User: The target is a MarR-family transcriptional regulator from Amycolatopsis: MGAQGGQLRIVTALARTGFLVNAAYLETSREYGLTAQQGQLLSVLRSRPMGMGELGAVLGLAKSTVTGLIDRTERPGLVRRERDPGDSRAVRVALTEHGREIAEAFFADIYRRIEELQISLTATERRTLAQLLSRVVADNKVSVVFMEPSETPRS

The starting design is a 68-residue minibinder: MEEIIKRVEELLEEVRELAGEEDDDLKLFRRKFKIVQNSDGFDEEGVKADYEQLADNAALYIIILKNQ

The two are predicted to dock like this:
Amino acid sequence: MGAQGGQLRIVTALARTGFLVNAAYLETSREYGLTAQQGQLLSVLRSRPMGMGELGAVLGLAKSTVTGLIDRTERPGLVRRERDPGDSRAVRVALTEHGREIAEAFFADIYRRIEELQISLTATERRTLAQLLSRVVADNKVSVVFMEPSETPRS
Amino acid sequence: MEEIIKRVEELLEEVRELAGEEDDDLKLFRRKFKIVQNSDGFDEEGVKADYEQLADNAALYIIILKNQ
């Protein structure tokens, strides 16, 4: 007979899992010489270039903070500003070629670390968890893109 | 910077009071705090943001602990 009270309520389980994911971002970001904000910036830009306003919304940052973050990430050559083809008066931010190399390696390491959090789950349990979390994300209309539409080559 | 560091310290002490010294999330927050404190040479605004995220997580956890 094991110890009592091993199961978390859903709200607590979600929050504490989030703390672990955030820690993975912080730790991995430092390994790449990045702050967590810079790591998050590279991660969201993997999907596509984004305008300054969109980045503010996605990252939860005021526009002046986004501007500074972009400046400090552009300096080491990881991102660049470019003209928005849909609005020549607007600027959008994109990964450079070097920035994409770093971002893909960084994301792979984050992905591996998050996979390791689930080491005790069976394949069926992982699929069920992903299905349930996907429903939660979809119901809340999250506009943040962390996965490419064709990320799974069927090889 | 000193203000956010003091804020984090206060939040972690409150977590300790509510959840106890051996709480796994307190241990995680303390590990993150040490990582951010050891960020010499990193972008200062980004380091401040790392402290702020830790503070936000700790504050959320305190709300959760108080609602158990």
């Amino acid at each position: 007979m094991g110890a009592q009270g091993g199961q978390l309520r859903i709200v607590t389980a979600l929050a504490r899992t989030g703390f672990l994911v955030n820690a993975a971002y912080l730790e991995t970001s430092r390994e790449y010489g990045l702050t967590a904000q810079q790591g998050q910036l590279l991660s969201v830009l993997r999907s596509r270039p984004m305008g300054m306003g969109e980045l503010g919304a996605v990252l939860g940052l005021a526009k002046s903070t986004v501007t500074g973050l972009i400046d400090r990430t552009e300096r080491p050559g990881l991102v660049r500003r470019e003209r928005d083809p849909g609005d020549s008066r607007a600027v959008r931010v994109a990964l450079t070629e070097h920035g994409r190399e770093i971002a893909e390696a960084f994301f792979a390491d984050i992905y591996r670390r998050i996979e390791e959090l689930q080491i005790s789950l069976t394949a069926t349990e992982r699929r069920t968890l992903a299905q349930l979390l996907s429903r939660v994300v979809a119901d809340n209309k999250v506009s943040v893109v962390f996965m490419e539409p064709s990320e799974t080559p069927r090889s | 910077m000193e203000e956010i560091i003091k804020r984090v310290e206060e939040l972690l002490e409150e977590v300790r009071e509510l959840a106890g010294e051996e709480d796994d999330d307190l241990k995680l927050f303390r590990r993150k705090f040490k990582i951010v404190q050891n960020s010499d040479g990193f972008d200062e605004e980004g380091v401040k943001a790392d402290y702020e995220q830790l503070a936000d997580n700790a504050a959320l956890y305190i709300i959760i602990l108080k609602n158990q």

How does it sit?

Advisor: All structures and binding changes here come from computation, not experiment. The binder's second and third helices lie across the target's Phe19, Ala23 and Leu26, and the loop between them reaches target residues 30 to 35. Acidic binder side chains pair with the target's Arg16, Arg30 and Arg72. Each candidate is compared with the reference, the best design so far.

User: Binder Asp50 touches target Leu26, forms a salt bridge with Arg30 and hydrogen-bonds to Ala36's backbone. Does Asp50Glu give the target a stronger partner?

Advisor: No, an equivalent one is predicted, so the reference stays. Glutamate keeps those interactions and reaches target Thr35, but binder Gln53 loses target Asn22, perhaps offsetting the gain.

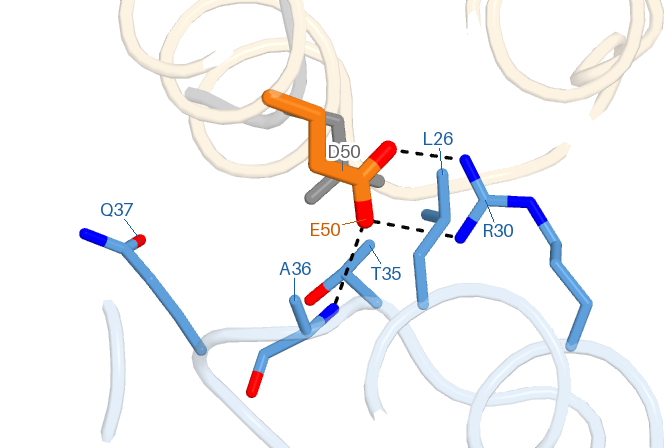
Asp50Glu near target Leu26, Arg30 and Ala36, with the old side chain gray, the new one orange and target residues blue. Only one of the repeated predictions is pictured each time, with dashes for its possible hydrogen bonds; the text goes by what most predictions agree on, which may be fewer bonds.

User: Besides those Asp50 contacts, binder Asp24 grazes target Arg16, and Ile35 rests against target Leu26, Glu27 and Arg30. Does Asp24Glu + Ile35Leu + Asp50Arg weaken or strengthen binding?

Advisor: It greatly weakens predicted binding, and no reliable placement emerges. Putting a positive charge opposite target Arg30 is a plausible cause, though it isn't isolated.

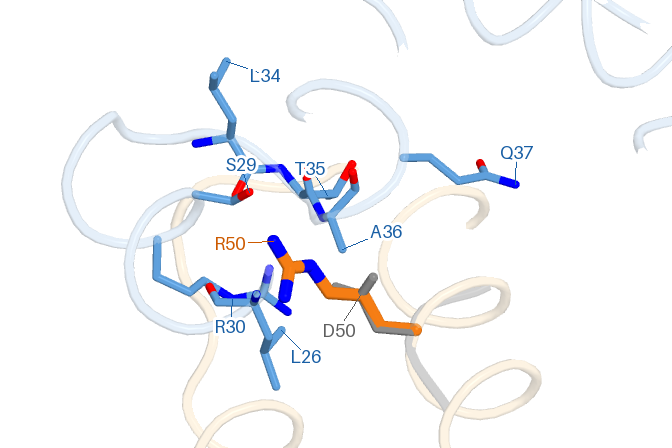
Asp50Arg overlaid on the reference pose, near target Arg30 and Ala36.

User: Binder Lys32 lies against target Ala23 and Leu26. Does the Lys32Gln variant hold on more tightly?

Advisor: Seemingly yes: its predicted grip improves, and it becomes the reference. Glutamine touches the same residues while binder Ile35 loses target Leu26, so contacts don't explain the gain. An uncharged side chain may suit this nonpolar patch better.

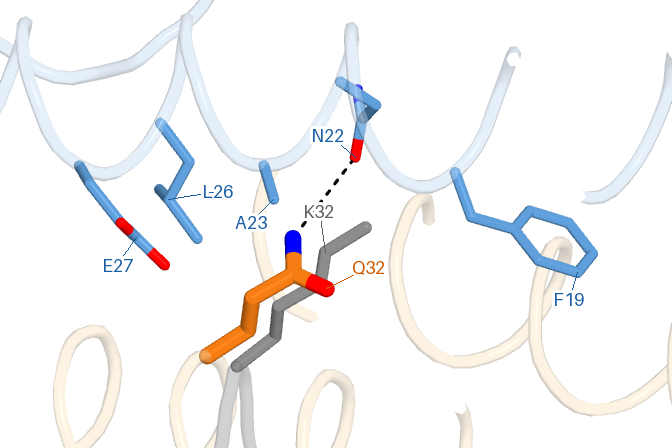
Lys32Gln beside target Ala23 and Leu26.

User: Binder Glu44 has no lasting contact, Ala49 touches target Gln37, and Asn57 meets target Phe19 and hydrogen-bonds to Asn22. Is Glu44Gln + Ala49Val + Asn57Glu likely to gain or lose affinity?

Advisor: It is predicted to lose a great deal, and its position on the target becomes uncertain. A charge beside target Phe19 could be costly, as could a branched valine in the binder's helix.

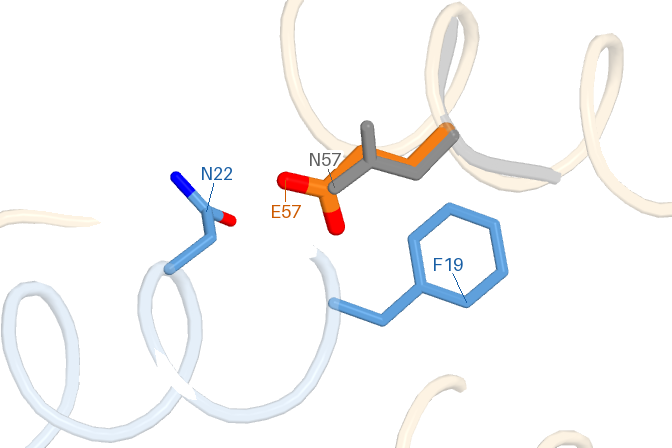
Asn57Glu superimposed on the reference pose, beside target Phe19 and Asn22.

User: Binder Leu28 nestles against target Phe19, Leu20 and Ala23, Ser39 hydrogen-bonds to target Arg30, and Glu45 skims target Arg72. Is Leu28Tyr + Ser39Pro + Glu45Asp beneficial, detrimental or neutral?

Advisor: Strongly detrimental, as modelled. Tyr28 keeps only target Leu20, and Pro39 loses the hydrogen bond. Asp45 meets target Arg72 and the backbone of binder Ile35 and Val36 bonds to target Arg30, but this apparently cannot make up for those losses.

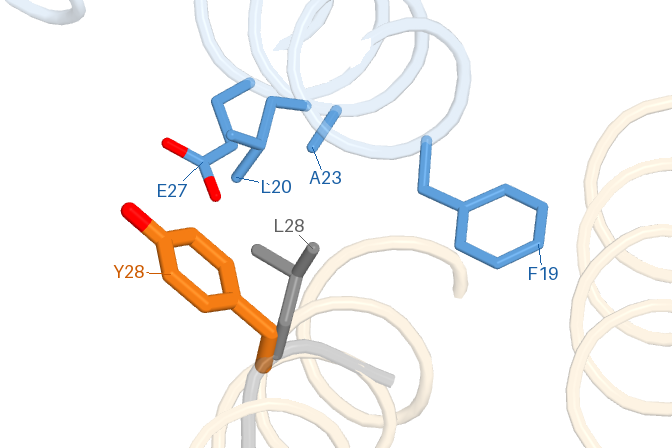
Leu28Tyr near target Phe19, Leu20 and Ala23.

User: Binder Asp25 pairs with target Arg16, Phe42 covers target Arg30, Gly33, Leu34 and Thr35, and Glu44 is free. What's the likely effect of Asp25Leu + Phe42Val + Glu44Asp?

Advisor: A large predicted loss in binding. Leu25 touches target Arg16 and Phe19 without a salt bridge, Val42 reaches only target Thr35, and Asp44 stays free. Both the lost charge pair and the reduced coverage could contribute.

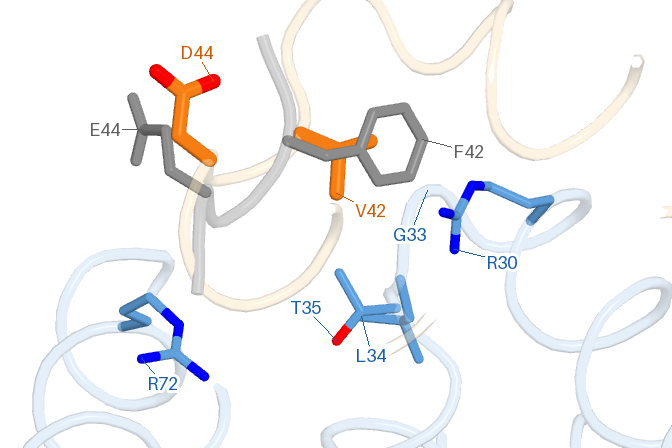
Phe42Val and Glu44Asp with target Arg30, Gly33, Leu34, Thr35 and Arg72.

User: Binder Gln32 touches target Ala23 and Leu26, Glu45 skims target Arg72, and Asp50 pairs with target Arg30. Does Gln32Asn + Glu45Lys + Asp50Glu make a stronger partner?

Advisor: No, a comparable one is predicted, and the reference stands. Asn32 keeps its neighbors, Glu50 again adds target Thr35, and binder Ile35 regains target Leu26. Lys45 hardly meets target Arg72, which may be why the charge reversal is tolerated.

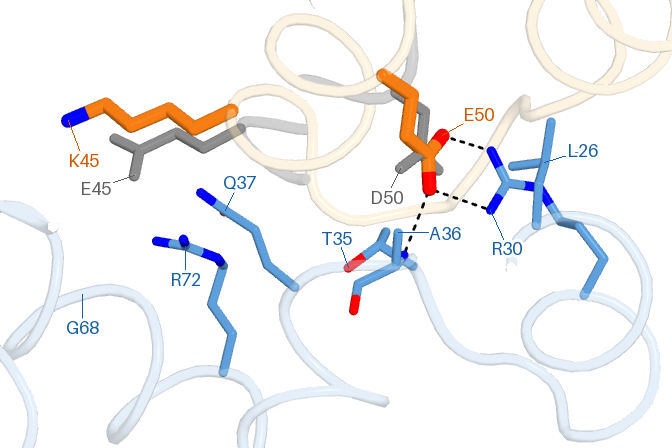
Asp50Glu and Glu45Lys with target Arg30, Thr35 and Arg72.

User: Binder Asp25 pairs with target Arg16, Gln32 meets target Ala23 and Leu26, and Glu44 has no partner. Does Asp25Trp + Gln32Tyr + Glu44Gln weaken or strengthen binding?

Advisor: It sharply weakens computed binding. Trp25 trades the salt bridge for contact with target Arg16, Phe19 and Leu20, Tyr32 keeps its neighbors, and Gln44 stays free. The binder shifts, and its Leu28, Tyr61 and Ile64 lose target Leu20, Arg16 and Thr12, respectively. The bulky rings may be displacing it.

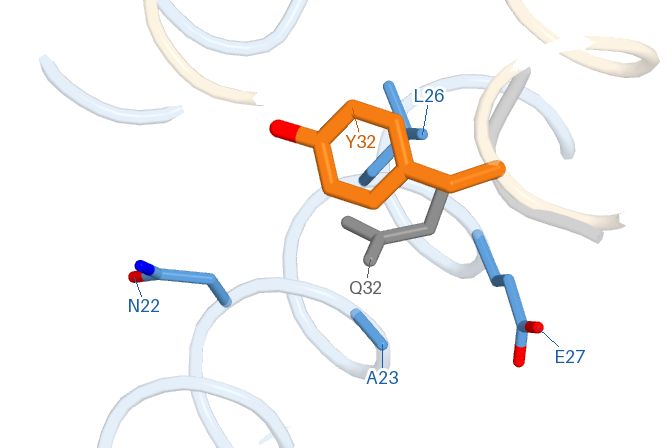
Gln32Tyr beside target Ala23 and Leu26.

User: The backbone of binder Asn67 hydrogen-bonds to target Arg9. Does Asn67Asp hold on more tightly?

Advisor: Seemingly not; its predicted grip stays similar, and it isn't kept. Aspartate only brushes target Arg9, so the opposite charges probably gain little.

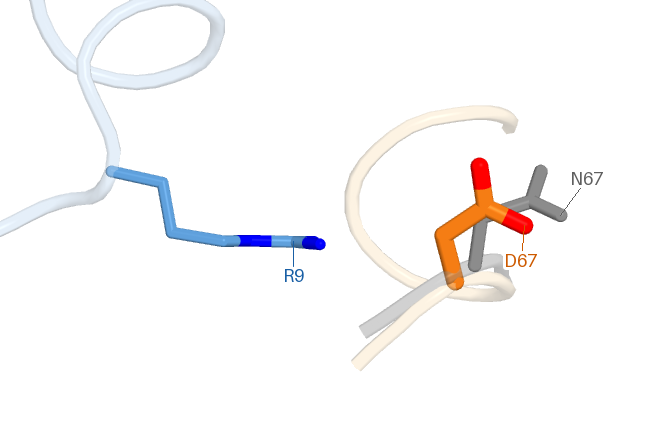
Asn67Asp near target Arg9.

User: Binder Asp50 pairs with target Arg30, Asn57 meets target Phe19 and Asn22, and Asn67 bonds to target Arg9. Is Asp50Glu + Asn57Gln + Asn67Asp likely to gain or lose affinity?

Advisor: It is expected to gain affinity, and becomes the reference. Glu50 adds target Thr35, Gln57 fits more closely against target Asn22 while keeping its hydrogen bond, and Asp67 forms a salt bridge with target Arg9. Binder Gln53 also bonds to target Asn22, and Ile35 regains target Leu26. Asp50Glu and Asn67Asp each change little alone, suggesting that Gln57's longer reach or the combination matters.

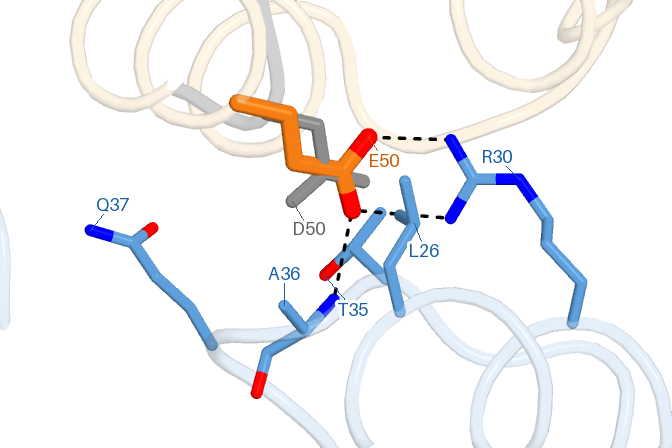
Asp50Glu beside target Arg30, Thr35 and Ala36.

User: Binder Gln32 touches target Ala23 and Leu26, Phe42 covers target Arg30 and residues 33 to 35, and Gln68 grazes target Thr12. Which label fits Gln32Met + Phe42Leu + Gln68Met: beneficial, detrimental or neutral?

Advisor: Neutral by prediction, so the reference stays. Met32 adds target Asn22, Leu42 loses only target Leu34, and Met68 is free. Binder backbone bonds to target Arg30 replace Ser39's, and Gln53's hydrogen bond disappears. Leucine seems large enough to do most of phenylalanine's job.

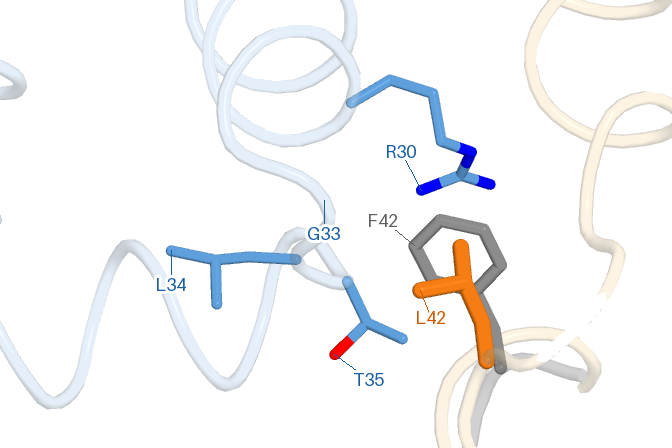
Phe42Leu with target Arg30, Gly33, Leu34 and Thr35.

User: Binder Asp25 pairs with target Arg16, Ala49 touches target Gln37, and Ile64 touches target Thr12. What's the likely effect of Asp25Ser + Ala49Asp + Ile64Val?

Advisor: No real change is predicted, and it isn't adopted. Ser25 hydrogen-bonds to target Arg16, Asp49 does so to target Gln37, and Val64 retains target Thr12, while binder Gln53 loses its bond. A small polar residue can apparently stand in for Asp25.

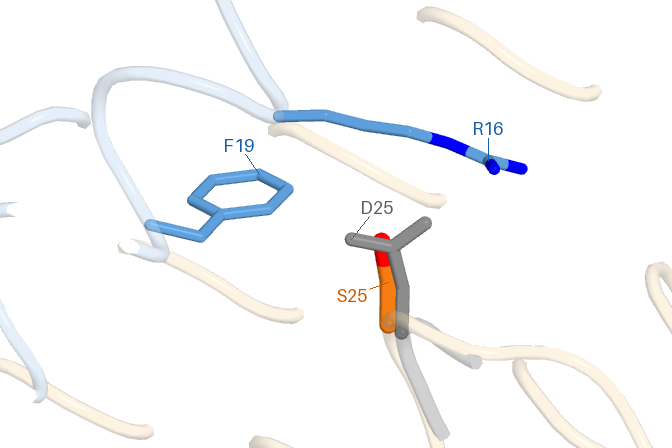
Asp25Ser near target Arg16 and Phe19.

User: Binder Gln32 and Ile35 flank target Leu26, and Gln68 grazes target Thr12. Does Gln32Leu + Ile35Met + Gln68Asp give a stronger partner?

Advisor: No, an equivalent one in the model, leaving the reference unchanged. Leu32 adds target Glu27, Met35 keeps isoleucine's contacts, and Asp68 skims target Arg9, but binder Val36 loses target Leu26. The packing seems rearranged without being improved.

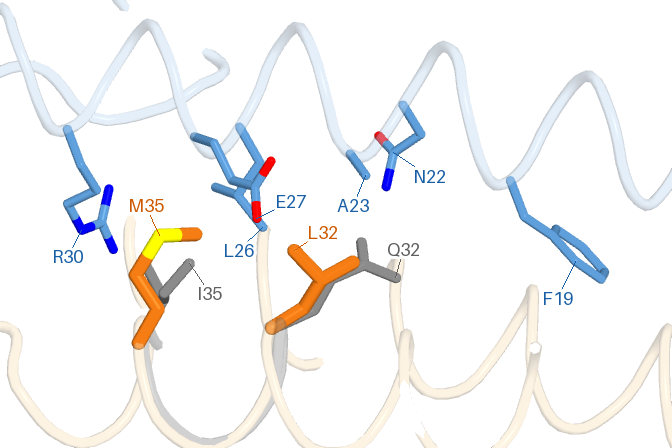
Gln32Leu and Ile35Met near target Ala23, Leu26, Glu27 and Arg30.

User: Binder Gly46 just brushes target Thr35 and Gln37. Does Gly46Ala weaken or strengthen binding?

Advisor: Neither; predicted binding is steady, and glycine stays. Alanine meets target Thr35 as binder Glu50 loses it, probably an even trade.

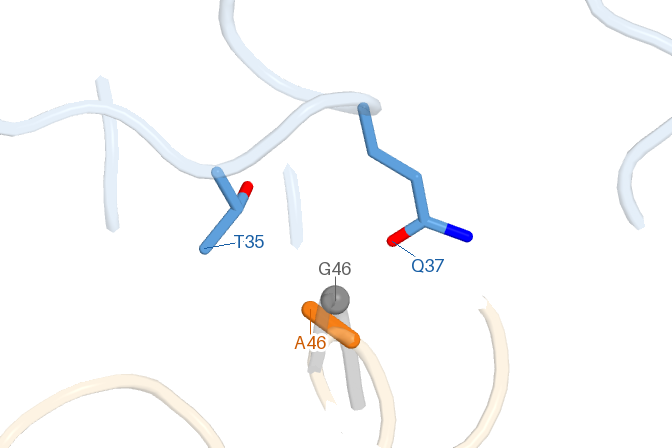
Gly46Ala near target Thr35 and Gln37.

User: Binder Leu28 contacts target Phe19, Leu20 and Ala23, Gly46 brushes target Thr35 and Gln37, and Gln68 grazes target Thr12. Does Leu28Gln + Gly46Ala + Gln68Val hold on more tightly?

Advisor: Seemingly not; its predicted grip loosens. Gln28 keeps only target Ala23, Ala46 again takes target Thr35 from Glu50, and Val68 skims target Met1. With Gly46Ala neutral alone and position 68 peripheral, lost hydrophobic contact at 28 is the likeliest cause.

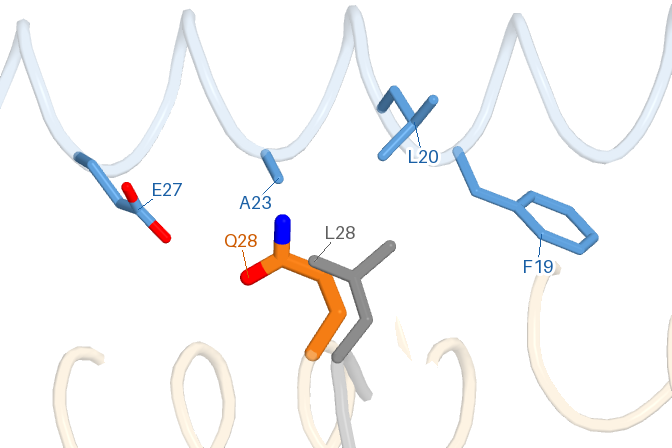
Leu28Gln near target Phe19, Leu20 and Ala23.

User: Binder Val47 makes slight contact with target Arg30 and Thr35. Is Val47Ile likely to gain or lose affinity?

Advisor: Neither; predicted affinity holds, and valine stays. Isoleucine's contacts are just as faint, so its extra carbon probably adds little.

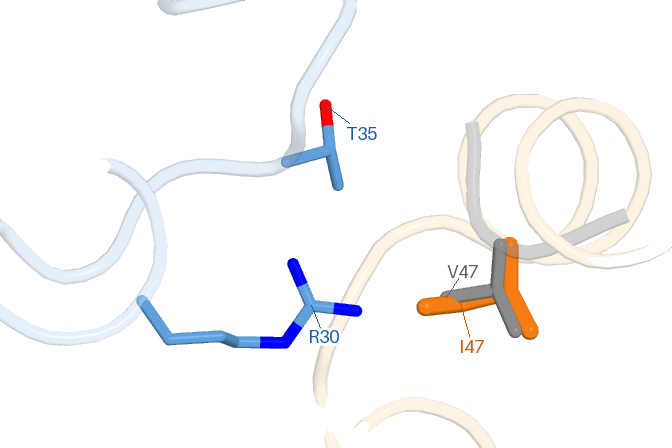
Val47Ile near target Arg30 and Thr35.

User: Which design is best overall?

Advisor: The one carrying Lys32Gln + Asp50Glu + Asn57Gln + Asn67Asp, which has a confidently modelled interface and is predicted to bind better than the start: MEEIIKRVEELLEEVRELAGEEDDDLKLFRRQFKIVQNSDGFDEEGVKAEYEQLADQAALYIIILKDQ

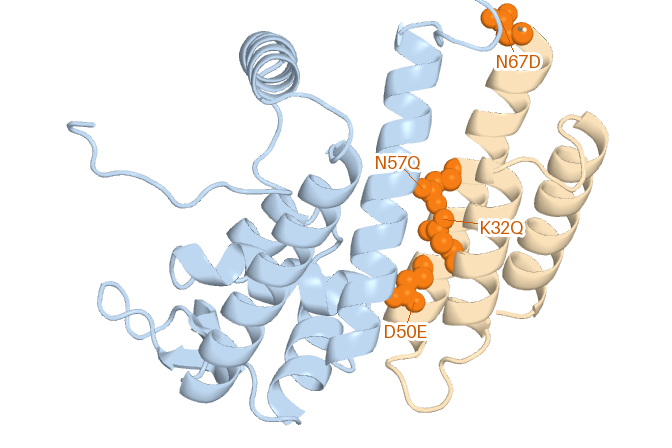
The final complex, with the target pale blue, the binder pale orange and the mutated side chains as orange spheres.

User: What does this target want from a binder?

Advisor: The predictions favor hydrophobic cover for target Phe19, Leu20, Ala23 and Leu26, supplied by binder Leu28, Phe29, Ile35, Val36, Leu60 and Tyr61. Binder position 42 suits phenylalanine or leucine, and 32 an uncharged side chain of moderate size.

Around that core, they favor an acid at binder position 50 for target Arg30, aspartate or serine at 25 for target Arg16, and glutamine at 57 for target Asn22, in combination with Glu50 and Asp67. Binder positions 45 to 47 and 68 appear more forgiving.

The changes to avoid come from combined mutations, so each is a suspicion: arginine at binder position 50, glutamate at 57, tyrosine or glutamine at 28, proline at 39, valine at 42, leucine or tryptophan at 25, and tyrosine at 32.